# Varying a nanobody against an acyl carrier protein

The surface this nanobody covers, on an acyl carrier protein from Aurantimonadaceae, runs from a helix bearing lysine and arginine, through a short glycine-valine-alanine loop, into a helical stretch where a phenylalanine sits between opposite charges. All structures and binding outcomes here come from a structure prediction model, and none is measured in an assay.

Target sequence: MLTSAVDAASAEARAVVGPKVRAAIADILGVAKFEVTDGASLTNDLGADSLDLVEIAIELEGQFDVVLDDETVERAASVKDFVDAVMTCLARRAS

Starting nanobody: QVQLVETGGGLVQAGGSLRLSCAASGNISSLSNMGWFRQAPGKQRELVAAILYNGKTNYADSVKGRFTISRDNTKGSVYLQMNSLKPEDTAVYYCAADLAPSEYTDEVYWGRGTQVTVSS

Predicted complex (target, then binder):
Amino acid sequence: MLTSAVDAASAEARAVVGPKVRAAIADILGVAKFEVTDGASLTNDLGADSLDLVEIAIELEGQFDVVLDDETVERAASVKDFVDAVMTCLARRAS
Amino acid sequence: QVQLVETGGGLVQAGGSLRLSCAASGNISSLSNMGWFRQAPGKQRELVAAILYNGKTNYADSVKGRFTISRDNTKGSVYLQMNSLKPEDTAVYYCAADLAPSEYTDEVYWGRGTQVTVSS
Repeated sequence: MLTSAVDAASAEARAVVGPKVRAAIADILGVAKFEVTDGASLTNDLGADSLDLVEIAIELEGQFDVVLDDETVERAASVKDFVDAVMTCLARRAS
Repeated sequence: QVQLVETGGGLVQAGGSLRLSCAASGNISSLSNMGWFRQAPGKQRELVAAILYNGKTNYADSVKGRFTISRDNTKGSVYLQMNSLKPEDTAVYYCAADLAPSEYTDEVYWGRGTQVTVSS
């Protein structure tokens, strides 16, 4: 079915983006990948400060060739927020 | 392929201590991160403690000052010393490892778990 194929393609894209985002976050913050779950708070659970969030954004922009706006970066509370932000940028670029 | 086996669980009275051990099989390297998670019935699995390949440790707030994670890189083993145990520490404890670093995977290896029961 067409809807199922689109859902599979979107899930496949997230399956590639998610691990890359989590790996970048783990590396920049100096934590294990198993600590970097989608629901983890960047500041409270993983110890990120505002400079870390900027560094994460810069790394992701380079890896995915996207632009993450300043408001998105400043308001990112969780790992999922960064994954969603990258996915959104990739979706806009494709359309 | 990495397999993890936890030992050291059991029944202990509140205020007591237990030491959990996790033995890794396969070619786990000193470059891996290792840790412990726990899951009580009906609750989500939560991080208890992590020890990174560089020796950095991280603890859940609820266990800080009571639990100590350590590792023996020559054996690929990780340990959790659990002191001042409380009934709320009752859970199945899982050993975890990730093979660092990888840009393309959140591959994490999990043990089968060992039960810890703290009676009041």

Numbering is sequential along each chain and follows no antibody scheme. At the start, binder Phe37, Ala50, Ala96, Asp98 and Val108 surround target Phe34. Of the binder's three variable loops, CDR1 and CDR2 meet target Gly30 to Ala32, while CDR3 reaches target Pro19, Lys20 and Arg22. Each variant is made from the current lead, initially this starting design.

## 1. Leu52 to Asn, Asn58 to Tyr

Both replacements fall in CDR2, where Leu52 rests on target Val31 and Asn58 hydrogen-bonds to target Glu35. The variant is predicted to bind worse and is dropped. It has no reliable pose, so its contacts are unknown. Losing a nonpolar contact or crowding a polar one could be responsible.

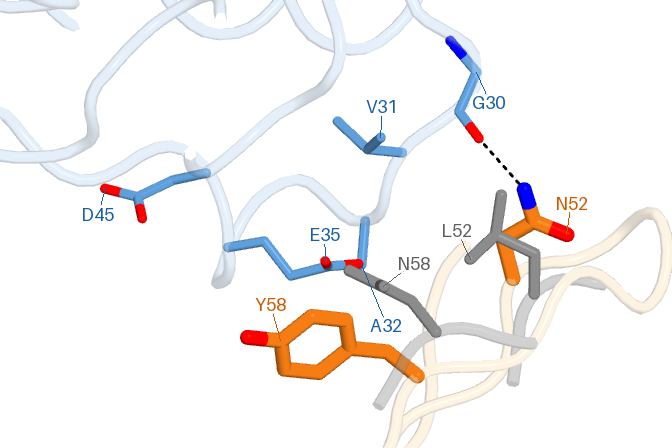
Leu52 to Asn and Asn58 to Tyr, with old side chains gray, new ones orange and target residues, including Val31 and Glu35, blue. The close-ups each come from a single predicted structure, whose polar contacts are dashed; only those that persist from model to model count as bonds in the text.

## 2. Asn33 to Asp

Binder Asn33, in CDR1, lies against target Ala32, and aspartate keeps its shape while adding negative charge. This is predicted to boost binding, and the variant becomes the current lead. Asp33 touches target Ala32 and Phe34, although binder Asp98 loses its hydrogen bonds to the target backbone. An acid plausibly suits the neighborhood of positively charged target Lys33.

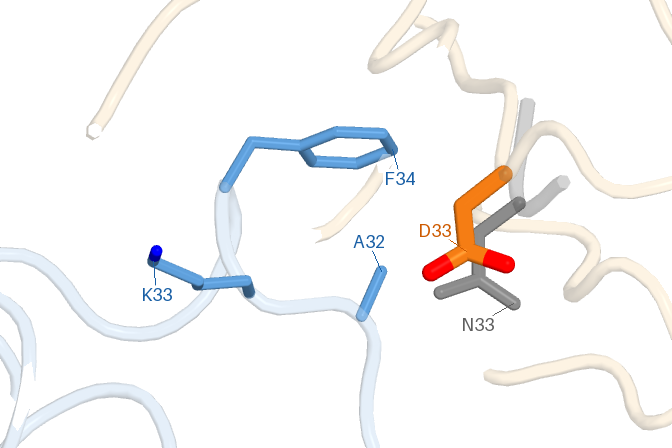
Asn33 to Asp beside target Ala32, Lys33 and Phe34.

## 3. Leu52 to Phe

An aromatic ring replaces binder Leu52, which contacts target Val31 and Ala32. The result is far inferior by the score, and leucine stays. The model cannot place this variant with confidence. The ring is probably too bulky for the space against the target loop.

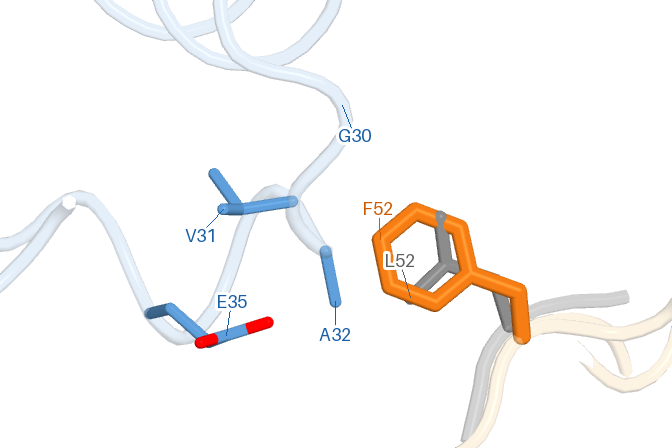
Leu52 to Phe, overlaid on the earlier pose, with target Gly30, Val31, Ala32 and Glu35.

## 4. Lys56 to Gln, Asn58 to Val

In CDR2, Lys56 hydrogen-bonds to the backbone of target Gly30, and Asn58 to target Glu35. Replacing both is expected to hurt greatly, so the current lead stands. No dependable pose emerges. Valine's side chain cannot hydrogen-bond and glutamine lacks lysine's charge and reach, so either may remove a polar anchor.

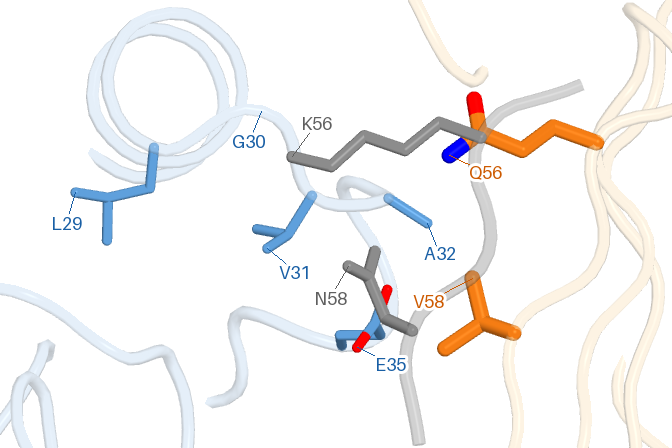
Lys56 to Gln and Asn58 to Val near target Leu29 to Ala32 and Glu35.

## 5. Asp33 to Gln, Lys56 to Arg

Binder Asp33, touching target Ala32 and Phe34, becomes longer and neutral, while binder Lys56, bonded to target Gly30, takes a broader positive group. The pair is predicted to be severely damaging and is discarded. The binding geometry is uncertain. Loss of the acid would fit variant 2, but added bulk at either site may also matter.

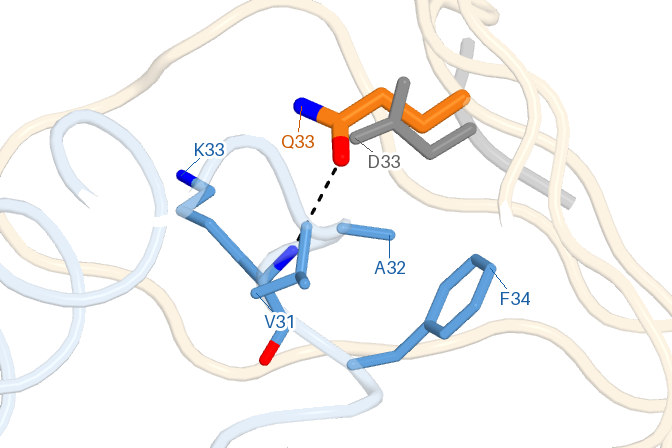
Asp33 to Gln with target Val31 to Phe34.

## 6. Leu52 to Phe, Asp98 to Glu

Two binder side chains grow: Leu52, against target Val31 and Ala32, and CDR3's Asp98, against target Phe34. This variant is predicted to bind much worse and is set aside. It too lacks a trustworthy pose. Phe52 alone is enough for a large setback, so little can be inferred about Glu98.

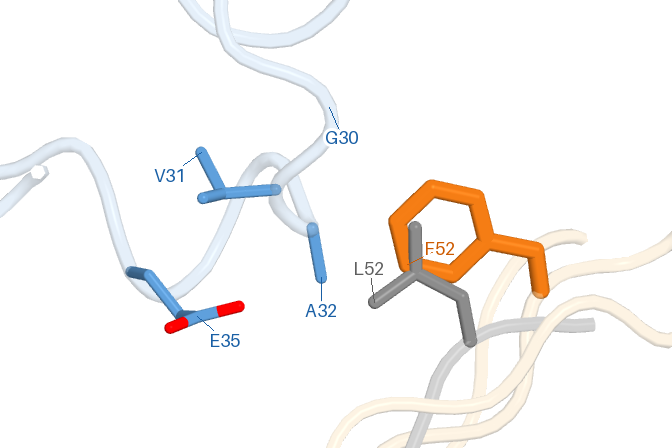
Leu52 to Phe near target Gly30, Val31, Ala32 and Glu35.

## 7. Asn58 to Arg, Tyr104 to Pro

Binder Asn58 hydrogen-bonds to target Glu35, while Tyr104 in CDR3 only grazes target Pro19, Lys20 and Lys33. Together the replacements are superior by the score, and both enter the current lead.

Arg58 forms a salt bridge with target Glu35 and lies along target Val31, and Pro104 meets target Lys20. Binder Asp33 and Asp98 gain hydrogen bonds to the target backbone, though Asp33 leaves target Phe34. Charge pairing is a likely benefit, and proline may stiffen CDR3, but their contributions cannot be separated.

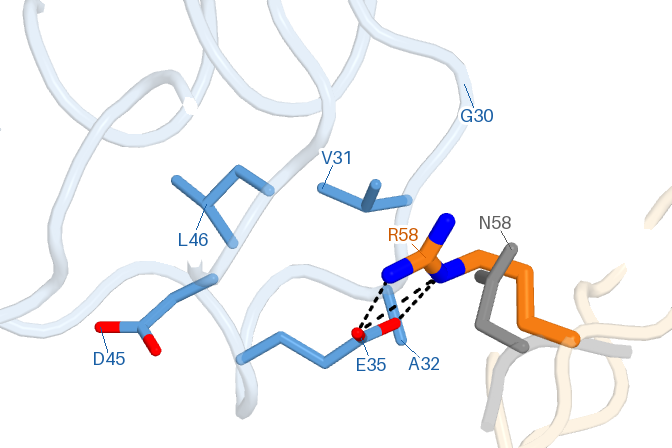
Asn58 to Arg among target residues including Val31, Glu35, Asp45 and Leu46.

## 8. Asp33 to Asn, Pro104 to Val

Binder Asp33 touches target Ala32 and bonds to the backbone of target Lys33, and binder Pro104 sits on target Lys20. The replacements are predicted to diminish binding, and neither is kept. Asn33 retains only the Ala32 contact, and Val104 has no lasting partner. These losses may outweigh gains elsewhere, such as a bond from binder Arg58 to the backbone of target Asp45.

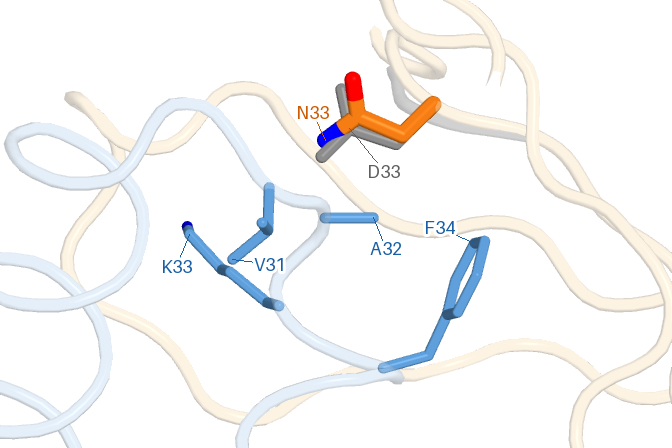
Asp33 to Asn beside target Val31 to Phe34.

## 9. Thr105 to Ser

Serine removes a methyl group from CDR3's Thr105, which brushes target Pro19 and Lys33. Predicted binding is essentially unchanged, and threonine stays. Ser105 hydrogen-bonds to target Lys33 through its backbone, and binder Asp33 regains target Phe34. The methyl group appears to matter little.

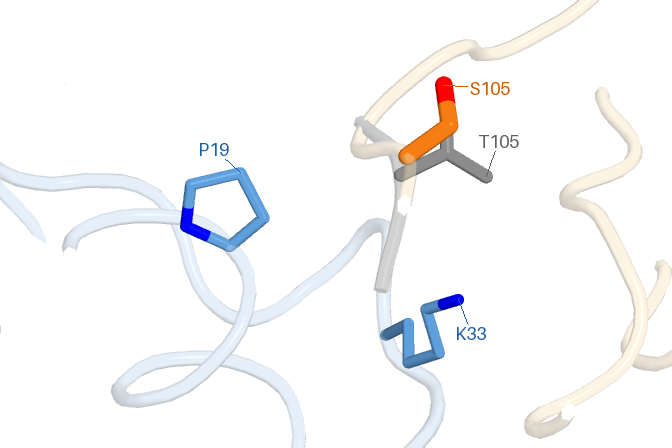
Thr105 to Ser with target Pro19 and Lys33.

## 10. Leu99 to Tyr, Glu103 to Tyr

Both of these CDR3 residues use their backbones to hydrogen-bond to target Lys33. The two tyrosines are predicted to be tolerated, without displacing the current lead. Tyr99 makes no persistent contact, Tyr103 only skims Lys33, and binder Asp33 loses its bond to that residue's backbone. The bonds around Lys33 may be partly redundant.

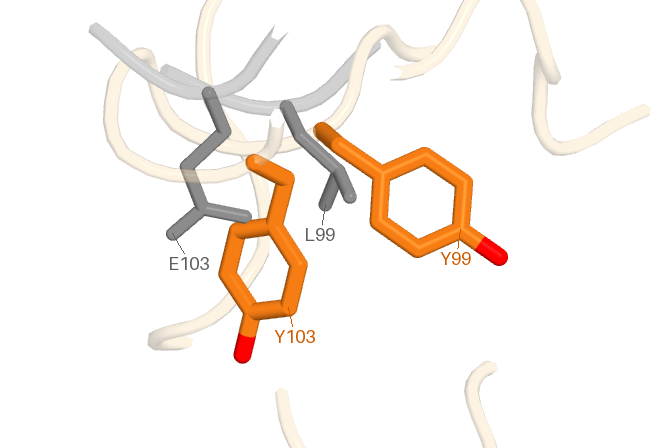
Leu99 to Tyr and Glu103 to Tyr, with no target residue close enough to draw.

## 11. Ser32 to Lys

A long, positive side chain replaces Ser32, a CDR1 residue without a stable target contact. The variant is about level by the score and is not adopted. Lys32 finds no partner either, which may explain the indifference. Elsewhere, hydrogen bonds to target Lys33 are lost while contacts with target Asp45 and Ala23 appear.

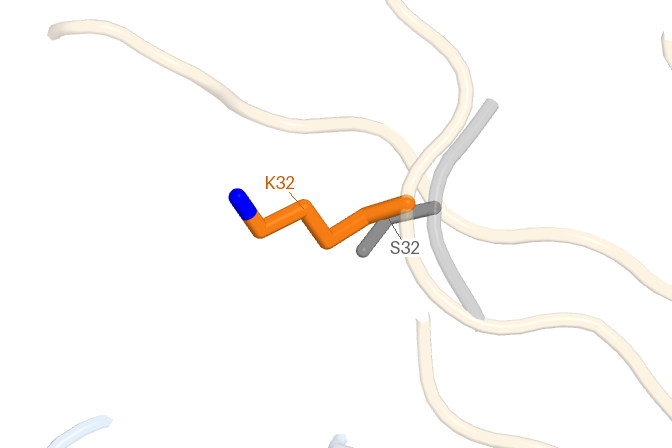
Ser32 to Lys, with no target residue in drawing range.

## 12. Gly35 to Ser

Binder Gly35, in CDR1, makes only glancing contact with target Phe34. Giving it a small polar side chain is predicted to diminish binding sharply, so glycine remains. The model finds no convincing pose. Glycine probably leaves room for the target's ring, in which case even serine would obstruct the pocket.

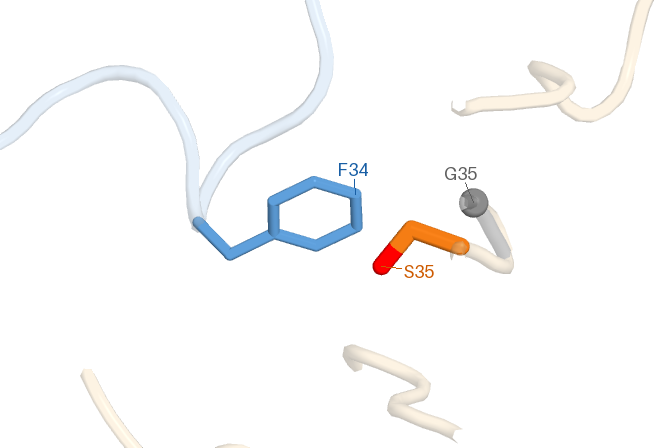
Gly35 to Ser next to target Phe34.

## 13. Leu52 to Ile, Thr57 to Ala

In CDR2, Leu52 now covers target Gly30, Val31 and Ala32, whereas Thr57 has no regular target partner. These replacements are expected to help, and the variant takes over as the current lead.

Ile52 covers the same residues, and Ala57 stays out of contact. Binder Lys56 and Arg58 gain hydrogen bonds to the backbones of target Leu29 and Asp45, respectively, and binder Pro101 reaches target Asp27. Either replacement, or both, may let CDR2 settle more snugly.

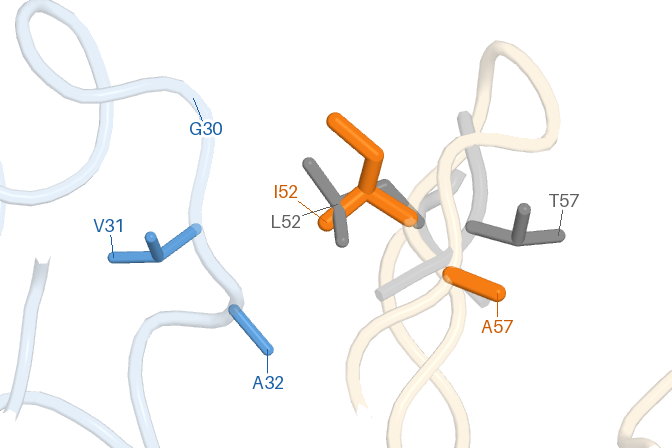
Leu52 to Ile and Thr57 to Ala with target Gly30, Val31 and Ala32.

## 14. Thr105 to Ser

This replacement recurs in a design where binder Thr105 already bonds through its backbone to target Lys33. It makes no appreciable difference to predicted binding, and threonine is retained. Serine preserves the bond, as is reasonable for an interaction made by the main chain.

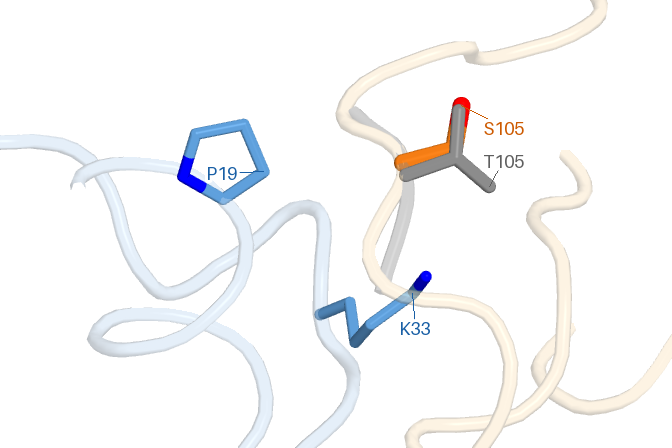
Thr105 to Ser alongside target Pro19 and Lys33.

## 15. Pro101 to Asn

Pro101, in CDR3, rests against target Ala26 and Asp27, and asparagine is more flexible and polar. The exchange is predicted to be neutral, leaving the current lead in place. Asn101 contacts target Ala23 instead, and binder Asp33 picks up target Phe34. This part of the loop seems able to trade contacts at little cost.

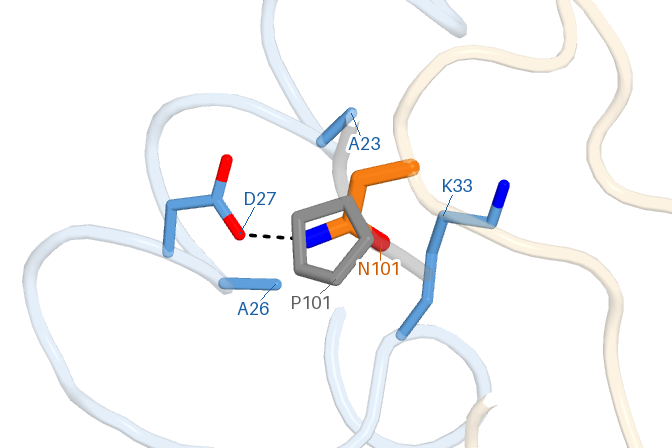
Pro101 to Asn near target Ala23, Ala26, Asp27 and Lys33.

## 16. Tyr53 to Leu

A smaller aliphatic side chain replaces Tyr53, a CDR2 residue with no sustained target contact. The change is predicted to be advantageous and joins the current lead. Leu53 does not engage the target either. Binder Asp33 gains contact with target Phe34, while CDR3 gives up some contacts with target Lys33 and Asp27. These shifts do not clearly explain the gain.

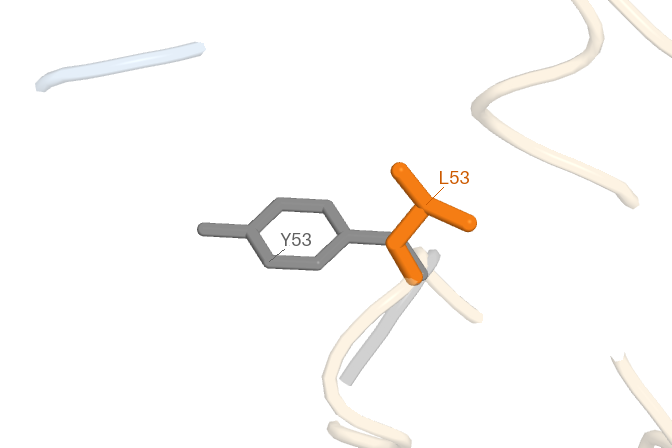
Tyr53 to Leu, with no target residue near enough to show.

## 17. Arg58 to Gln, Asp98 to Glu

Binder Arg58 pairs with target Glu35, touches target Val31 and Leu46, and bonds to the backbone of target Asp45. Binder Asp98 lies against target Lys33 and Phe34, bonding to the latter's backbone. The variant is far inferior by the score and is rejected.

Gln58 still touches target Val31 and Glu35 and bonds to the backbone of target Ala32, but the salt bridge and the Asp45 and Leu46 contacts are gone. Glu98 exchanges the backbone bond for a salt bridge with target Lys33, and binder Glu103 pairs with target Lys20. Binder Ala50 loses target Phe34 and Glu35, suggesting a shifted fit that the new charge pairs cannot offset.

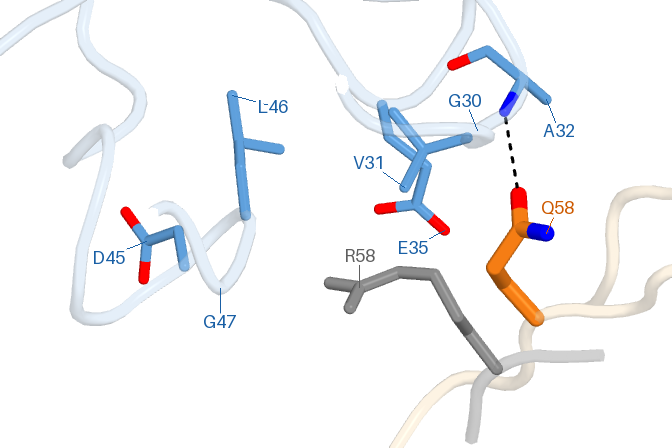
Arg58 to Gln among target residues including Val31, Ala32, Glu35, Asp45 and Leu46.

## The resulting design

The best design overall is variant 16, far superior to the start by the score and with a confidently predicted interface. It carries Asn33 to Asp, Leu52 to Ile, Tyr53 to Leu, Thr57 to Ala, Asn58 to Arg and Tyr104 to Pro.

Final sequence: QVQLVETGGGLVQAGGSLRLSCAASGNISSLSDMGWFRQAPGKQRELVAAIILNGKARYADSVKGRFTISRDNTKGSVYLQMNSLKPEDTAVYYCAADLAPSEPTDEVYWGRGTQVTVSS

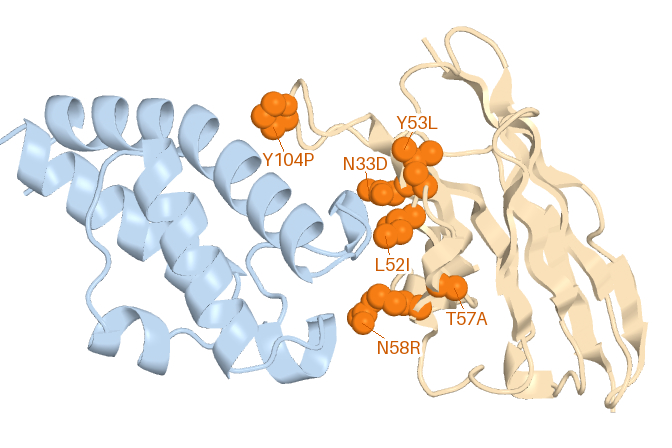
The whole final complex, with the target pale blue, the binder pale orange and side chains that differ from the start as orange spheres.

## What this target wants from a binder

The predictions favor an unobstructed pocket for target Phe34, lined by binder Phe37 and Ala50, with glycine at binder position 35. They favor short acids beside it, where binder Asp33 and Asp98 bond to the backbone of target Lys33 and Phe34. Of these acids, only Asp33 is tested alone.

In CDR2, the favored arrangement has a medium aliphatic residue such as Ile52 on the target loop, Lys56 reaching the backbone of target Leu29 and Gly30, and Arg58 pairing with target Glu35, though much of this evidence comes from paired replacements. Leu53 is preferred to tyrosine for no evident reason. In CDR3, Pro104 meets the target helix and Asp106, never varied, pairs with target Arg22, while binder positions 99, 101, 103 and 105 accept the replacements tried.

The predictions argue most directly against phenylalanine at binder position 52 and even a small side chain at 35. They also disfavor every combination tried that removes the charge of binder Asp33 or Arg58, replaces Lys56 or lengthens Asp98.